Q: The target is a bacterial LAGLIDADG homing endonuclease, with this sequence: MQDLPSLLSLSCWQDYRTYYENNYCRAEITTTDGIRVYFSAGKFNHAFYESTNDKSKNEFSRLRAERMPWIAHTLAHPEASLYQGWISASKTHNPARRVSVVYADFVVVIDISANQQNKLKANFVTCYVADNSIGRIRKSPVWSRTECCAQLGIVE

The starting binder is: SESAADRAARERANREALYRYLREEFPGMSDSSIRSLADWDFEAAERRGLIRFTPDNMDDWLRRQ

Computed backbone of the complex, before any changes:
Amino acid sequence: MQDLPSLLSLSCWQDYRTYYENNYCRAEITTTDGIRVYFSAGKFNHAFYESTNDKSKNEFSRLRAERMPWIAHTLAHPEASLYQGWISASKTHNPARRVSVVYADFVVVIDISANQQNKLKANFVTCYVADNSIGRIRKSPVWSRTECCAQLGIVE
Amino acid sequence: SESAADRAARERANREALYRYLREEFPGMSDSSIRSLADWDFEAAERRGLIRFTPDNMDDWLRRQ
Repeated sequence: MQDLPSLLSLSCWQDYRTYYENNYCRAEITTTDGIRVYFSAGKFNHAFYESTNDKSKNEFSRLRAERMPWIAHTLAHPEASLYQGWISASKTHNPARRVSVVYADFVVVIDISANQQNKLKANFVTCYVADNSIGRIRKSPVWSRTECCAQLGIVE
Repeated sequence: SESAADRAARERANREALYRYLREEFPGMSDSSIRSLADWDFEAAERRGLIRFTPDNMDDWLRRQ
């Protein structure tokens, strides 16, 4: 049995945007390890839209947006697994770039960096329910805070 | 100067390159979601004058989103 929140049922896309702004953009969201994750307003279009069946345009996706409560839940879940992202430019994994936070089949992608106080921070990139190709993520190196900090030159 | 047909072909190639890149970045994401993300990122990058996508500039650009 998966420990996931109820789906978010709202009337229109504007209500989902308002929910995103109030509960993510203007809120303090952290990972289980206490890393602050920032959410920009523009990422709403990245995370909650999809191409139409005829591929002529993009439209708001209720199916993606109704899972919005799963984002914070997954980021803070004690059983979530964290994996390093692949960097196509260097053909290698990187412990201090994009990180996939996975619980069940739900993936939250964040981009980790150092803030001006030389502490870890992250920015939300996107989220999705993964299909069978989630196995590629699960075969990636496990993300390590120690390795990440070492690469960024952070002493904790 | 670039013809209308040449511009359309270049834009199509850029969208396909970005699409393939994003599929690698987000394993298991649906095709409809990847295509929407690629269209959005393509439009934003064109407004800022980026006319050719390479692995280096796509990675750097995605971080700046």

A: All structures and outcomes discussed here are computed predictions, not experimental measurements.

Q: Trial 1 makes the binder substitutions E24→M and W40→F. E24, in helix 1, hydrogen-bonds to target S88. W40, in helix 2, rests against target N45 and H46 and hydrogen-bonds to the latter. Would this give me a better binder?

A: No, a worse one is predicted, so the starting design stays. M24 only grazes target W86 and S88, while F40 lies against target N45, Y49 and N58, losing H46. Both substitutions remove hydrogen-bonding groups, and either could be responsible.

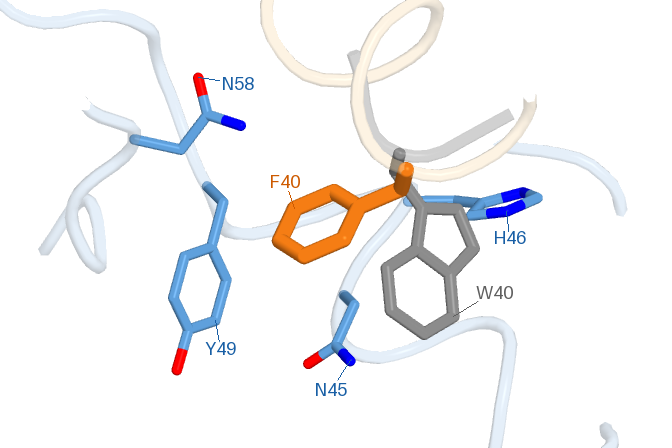
W40→F near target N45, H46, Y49 and N58, with the old side chain gray, the new one orange and target residues blue. These views use one predicted model apiece and draw its polar contacts as dashes; a bond that most other predictions lack is treated as absent in the text.

Q: Trial 2 tries A9→E and F26→Y. A9, in helix 1, has no lasting target contact. F26, in the following loop, nestles against target V109, V125, T126 and Y128. Is the effect on affinity positive, negative or null?

A: Positive, by prediction, and this becomes the best design so far. Y26 keeps those contacts except V125 and adds a hydrogen bond to target R98, while E9 stays uninvolved. Tyrosine plausibly suits a partly hydrophobic patch with a polar rim, though its contribution isn't isolated.

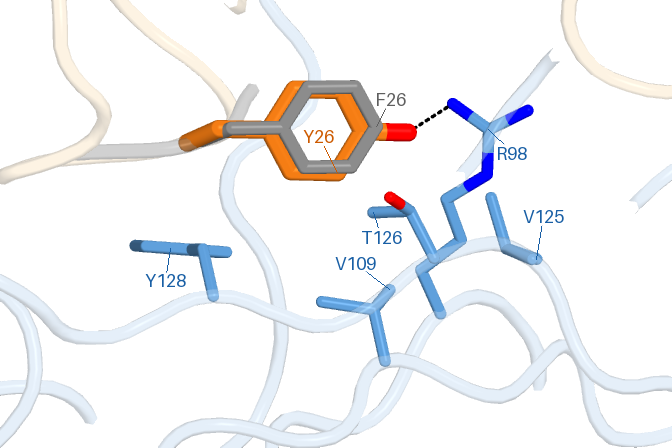
F26→Y near target R98, V109, V125, T126 and Y128.

Q: Trial 3 adds E24→A and S33→E. E24 touches and hydrogen-bonds to target S88; S33, in helix 2, brushes target Y49, E50 and R64. Is binding enhanced?

A: No, predicted binding is greatly diminished, and both are dropped. No reliable bound arrangement emerges. Alanine cannot keep the side-chain hydrogen bond, and a glutamate at 33 may be repelled by target E50.

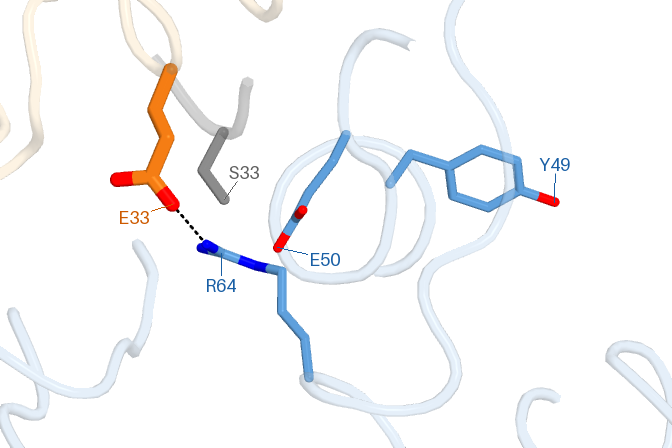
S33→E near target Y49, E50 and R64.

Q: Trial 4 is Y21→Q with D31→E. Y21, in helix 1, covers target S88 and A89, and its backbone hydrogen-bonds to S88. D31, in helix 2, just reaches target K55. Do you estimate that this improves, impairs or maintains binding?

A: It likely impairs binding, so neither is kept. Q21 touches only target S88, and E31 finds no steady partner. A flexible glutamine may cover this surface less well than a broad ring.

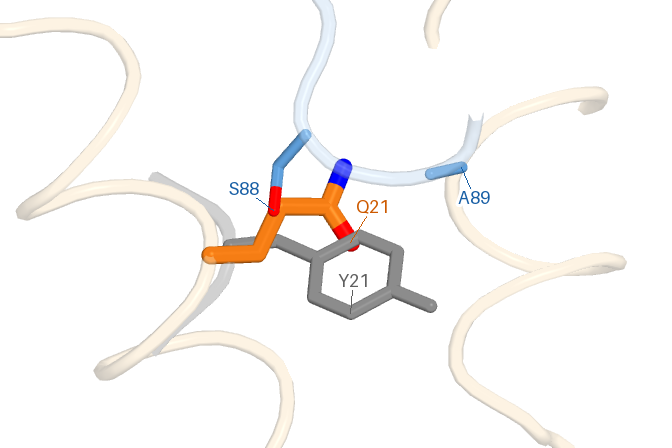
Y21→Q near target S88 and A89.

Q: Trial 5 changes helix 2 with S36→G and D39→N. S36 sits against target E50 and N58, and D39 hydrogen-bonds to that same N58. What happens to binding?

A: It is predicted to improve, making this the best design so far. The G36 backbone hydrogen-bonds to target N58. N39 touches target S56 and hydrogen-bonds to target S51, N58 and the backbone of K55 and S56. Glycine may let the helix approach this loop more closely, while asparagine's amide can donate hydrogen bonds that aspartate cannot.

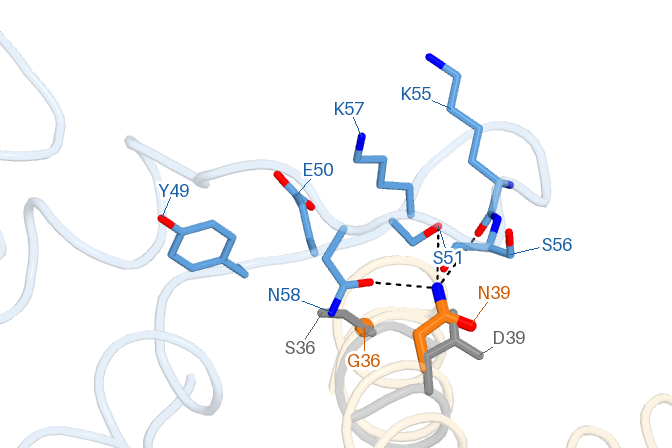
S36→G and D39→N near target E50, S51, K55, S56 and N58.

Q: Trial 6 brings W40→I and D41→Y, both in helix 2. W40 leans on target N45 and H46, and D41 currently has no stable contact. Would you label this beneficial, detrimental or neutral?

A: Strongly detrimental in the prediction, so both are discarded. The binder shifts, I40 touches only target N45, and Y41 gains no partner. Binder E24 also loses a salt bridge to target K91. Losing the large ring may unseat helix 2, though the tyrosine could contribute.

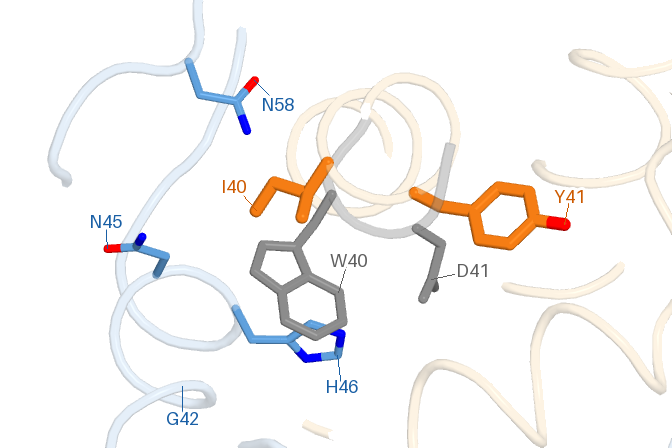
W40→I and D41→Y near target G42, N45, H46 and N58.

Q: Trial 7 pairs W40→I with Y21→I, replacing the rings that meet target N45 and H46, and target S88 and A89, respectively. Would this be a better binder?

A: No, it is predicted to be worse, and is set aside. I40 reaches both of its target partners this time, but I21 hardly meets target S88. Short, branched isoleucine probably replaces a flat ring poorly. The milder loss hints that D41→Y added to the damage in trial 6.

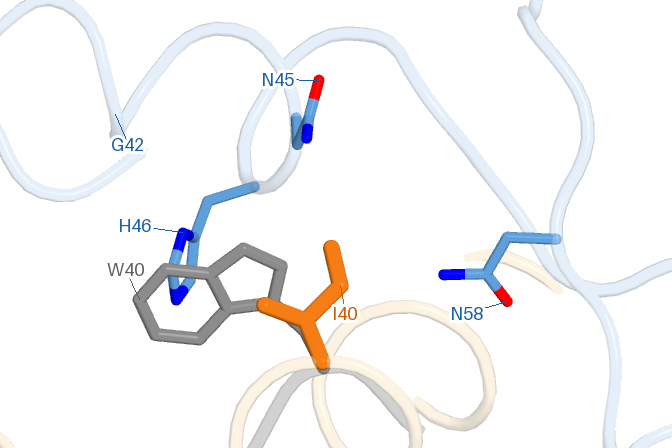
W40→I near target G42, N45, H46 and N58.

Q: Trial 8 uses Y21→F and L37→V. Y21 lies over target S88 and A89, and L37, in helix 2, meets target H46. Which way does affinity move?

A: The computed effect is negative, so neither carries forward. V37 still meets target H46, but F21 keeps only its packing with target S88. The tyrosine hydroxyl may help position the ring, or valine, which fits helices less well than leucine, may be the cost.

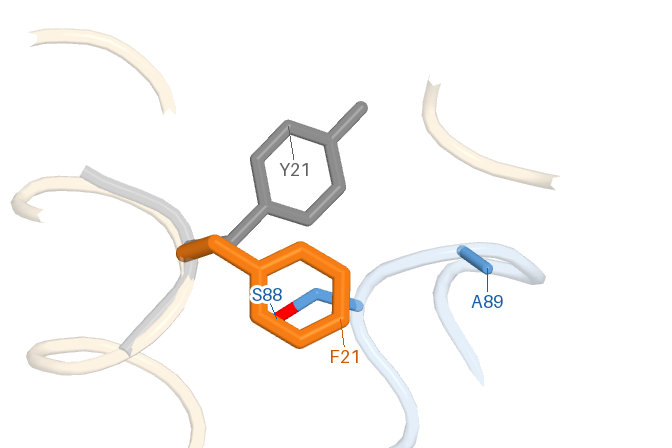
Y21→F near target S88 and A89.

Q: Trial 9 tests R15→I and Y26→W. R15, in helix 1, skims target S56. Y26 hydrogen-bonds to target R98 and contacts target V109, T126 and Y128. Does this enhance binding?

A: No, modelled binding falls sharply, and the pair is dropped. I15 makes no steady contact, and W26 touches only target V109 and V125. Neighboring binder P27 loses target I137 and its backbone hydrogen bond to target Y128, suggesting that the larger ring displaces the loop.

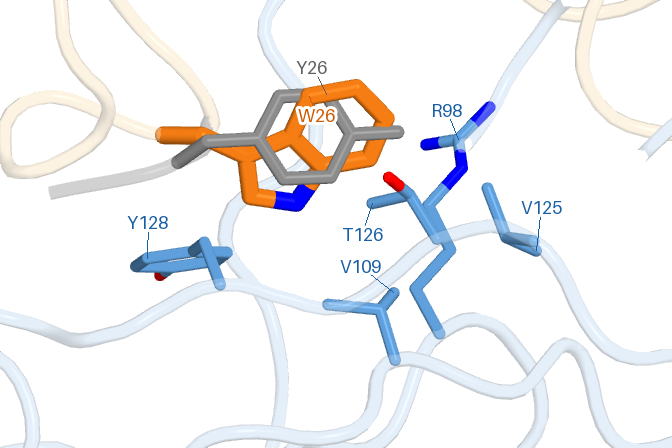
Y26→W near target R98, V109, V125, T126 and Y128.

Q: Trial 10 combines E25→L and G36→I. E25, in helix 1, forms a salt bridge with target R98 and hydrogen-bonds to the backbone of target S88. G36 bonds through its backbone to target N58. What is your estimate?

A: Binding is likely impaired severely, and neither is retained. The complex cannot be placed with confidence. Leucine forfeits the salt bridge, and isoleucine may crowd the target loop.

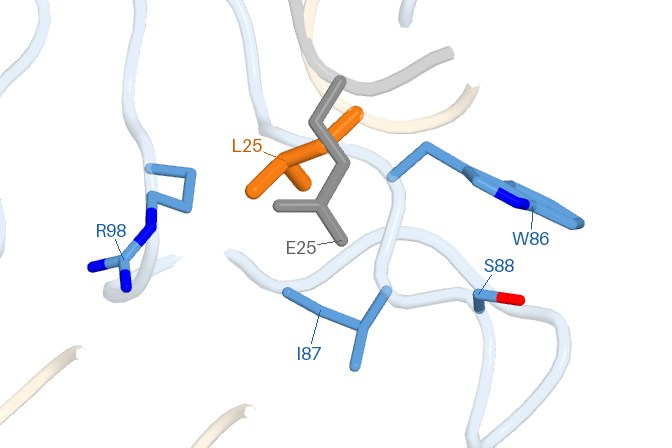
E25→L near target W86, I87, S88 and R98.

Q: Trial 11 makes E25→R and D59→W. E25 pairs with target R98; D59, in helix 3, pairs with target R97 and touches target A89. What happens if we go with these?

A: Binding is expected to get much weaker, so we leave them behind. There is no dependable docked structure. Removing both acids and putting a positive charge beside the target's arginines probably turns attraction into repulsion.

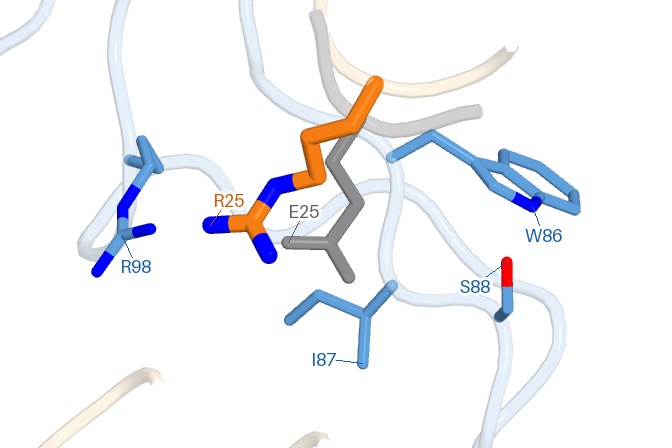
E25→R near target W86, I87, S88 and R98.

Q: Trial 12 has Y26→H and G36→K. Y26 occupies the target's V109, T126 and Y128 patch and bonds to its R98, while G36 adjoins target N58. Which label fits?

A: Highly detrimental, as predicted, and neither stays. The binder's position is too uncertain to read contacts from. Histidine is smaller and more polar than this patch may prefer, and lysine could be too bulky at 36.

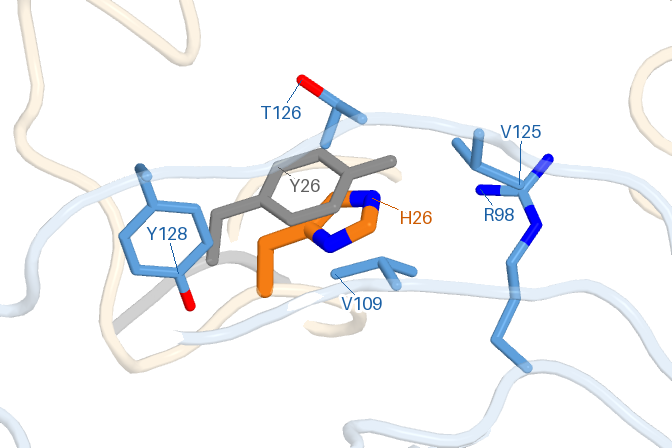
Y26→H near target R98, V109, V125, T126 and Y128.

Q: Trial 13 introduces G36→E and N39→D. Both original residues hydrogen-bond to target N58, and N39 also bonds to target S51, K55 and S56. Would I get a better binder?

A: No, a far worse one is predicted, with no trustworthy placement, so both go. Aspartate loses the amide donor and adds charge near target E50, as does glutamate. Since earlier designs dock with D39, crowding or repulsion at 36 is the stronger suspect.

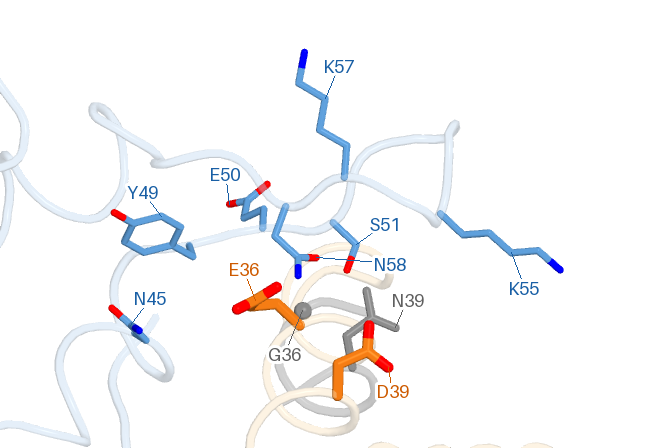
G36→E and N39→D near target E50, S51, K55 and N58.

Q: Trial 14 makes N39→S and L62→R. N39 has its hydrogen bonds to the target loop around S56, and L62, in helix 3, bonds through its backbone to target R98. What is the effect on affinity?

A: Negative in the prediction, so the trial 5 design stands. S39 only brushes target N58, and R62 has no lasting contact. Serine is probably too short to span the loop, and arginine may be unwelcome near target R98.

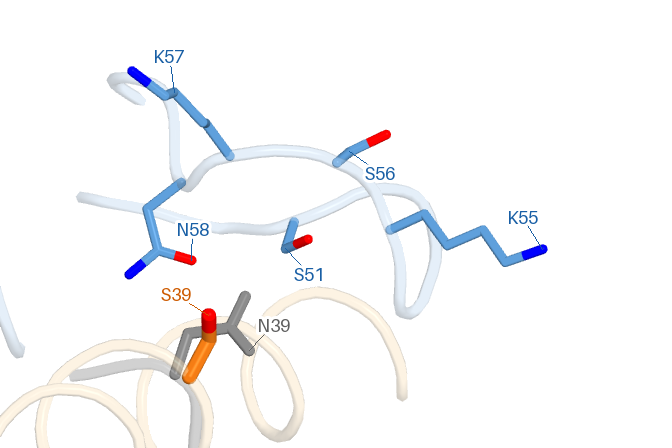
N39→S near target S51, K55, S56, K57 and N58.

Q: Trial 15 tries L18→M in helix 1 and D56→Q in helix 3. Neither original residue touches the target steadily. Is binding enhanced?

A: Yes, predicted binding is enhanced, and this becomes the best design so far. M18 remains uninvolved and Q56 just grazes target A89, so their contacts don't explain the gain. Helix 1 may settle differently: binder Y21 gains a hydrogen bond to the backbone of target A89, and binder E24 now lies against target W86. Binder Y26 loses its bond to target R98, so that bond seems dispensable.

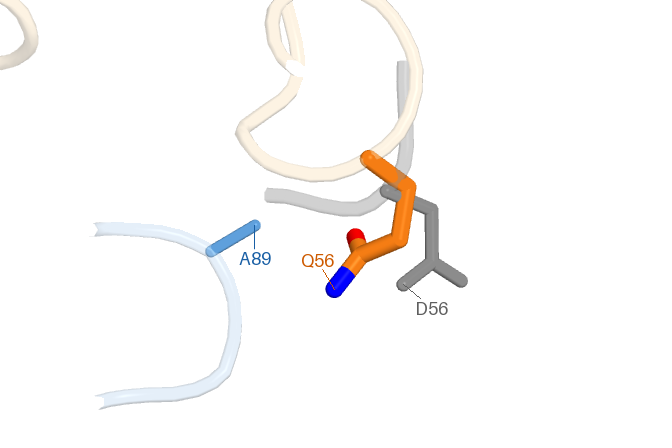
D56→Q near target A89.

Q: Trial 16 applies E24→L and Q65→A. E24 hydrogen-bonds to target W86 and S88 and forms a salt bridge with target K91. Q65, at the binder's tail, bonds through its backbone to target K43. Would you expect binding to improve, suffer or hold?

A: It likely suffers greatly, and both are dropped. L24 scarcely reaches target S88, and A65 scarcely reaches target K43. Like methionine and alanine before it, leucine lacks the carboxylate that this polar site appears to favor.

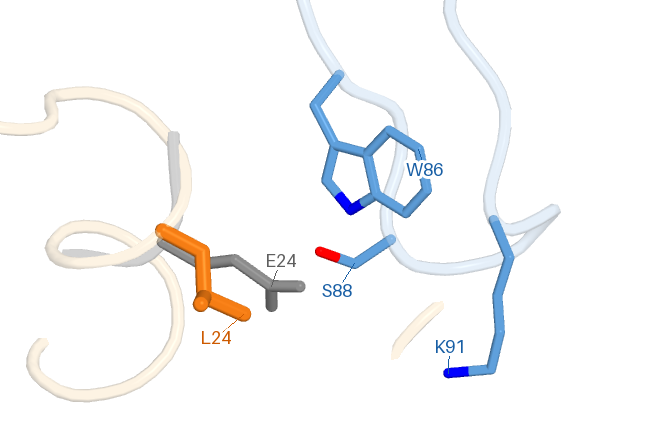
E24→L near target W86, S88 and K91.

Q: Trial 17 is Y21→M with Y26→F. Y21 touches and hydrogen-bonds to target S88 and A89, and Y26 rests against target V109, T126 and Y128. What happens to binding?

A: It is predicted to get much weaker, so neither is adopted. F26 keeps those contacts and adds target V125, but M21 makes only glancing contact with target S88, and binder E24 loses its salt bridge. That points toward position 21, without proving it.

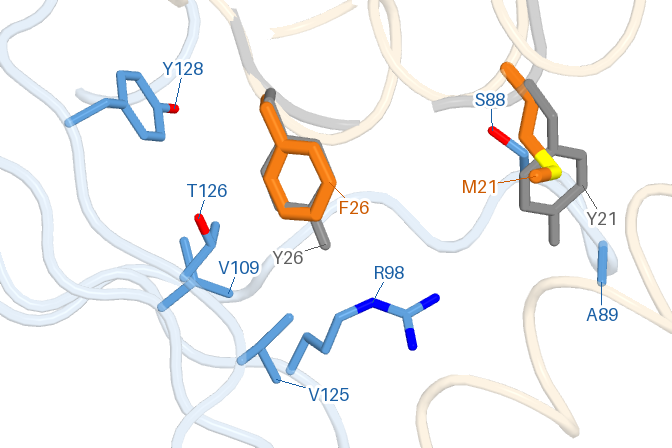
Y21→M and Y26→F near target S88, A89, R98, V109, T126 and Y128.

Q: Which design is best overall?

A: The one from trial 15, carrying A9→E, L18→M, F26→Y, S36→G, D39→N and D56→Q. It is predicted to bind far better than the start, with a confidently modelled interface.

Its sequence is: SESAADRAERERANREAMYRYLREEYPGMSDSSIRGLANWDFEAAERRGLIRFTPQNMDDWLRRQ

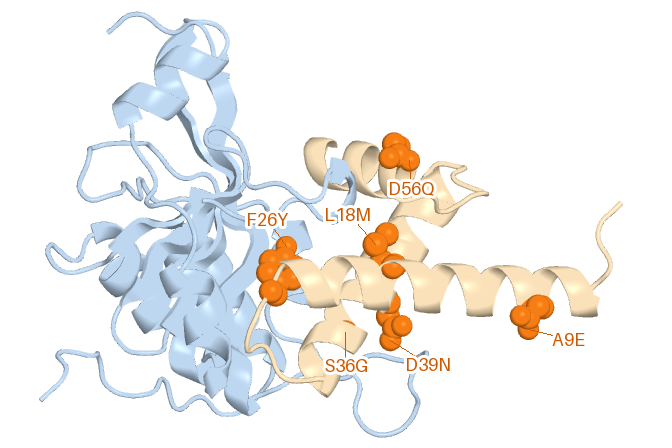
The whole final complex, with the target pale blue, the binder pale orange and side chains that differ from the start as orange spheres.

Q: What does this target want from a binder?

A: Substitutions came in pairs, so individual preferences are inferences. In helix 1, the predictions favor tyrosine at 21 over target S88 and A89, and glutamates at 24 and 25 facing target K91 and R98. In the following loop, they favor tyrosine at 26 against target V109, T126 and Y128, with binder P27 and G28 making backbone hydrogen bonds to target Y128 and D131.

In helix 2, they favor glycine at 36 and asparagine at 39 beside the target's N58 loop, and leucine at 37 and tryptophan at 40 against target H46. In helix 3, an acid at 59 complements target R97.

They disfavor replacing the rings at 21 and 40, nonpolar residues at 24 and 25, tryptophan or histidine at 26, and bulk at 36. They also argue against adding positive charge near target R97 and R98, or negative charge near target E50.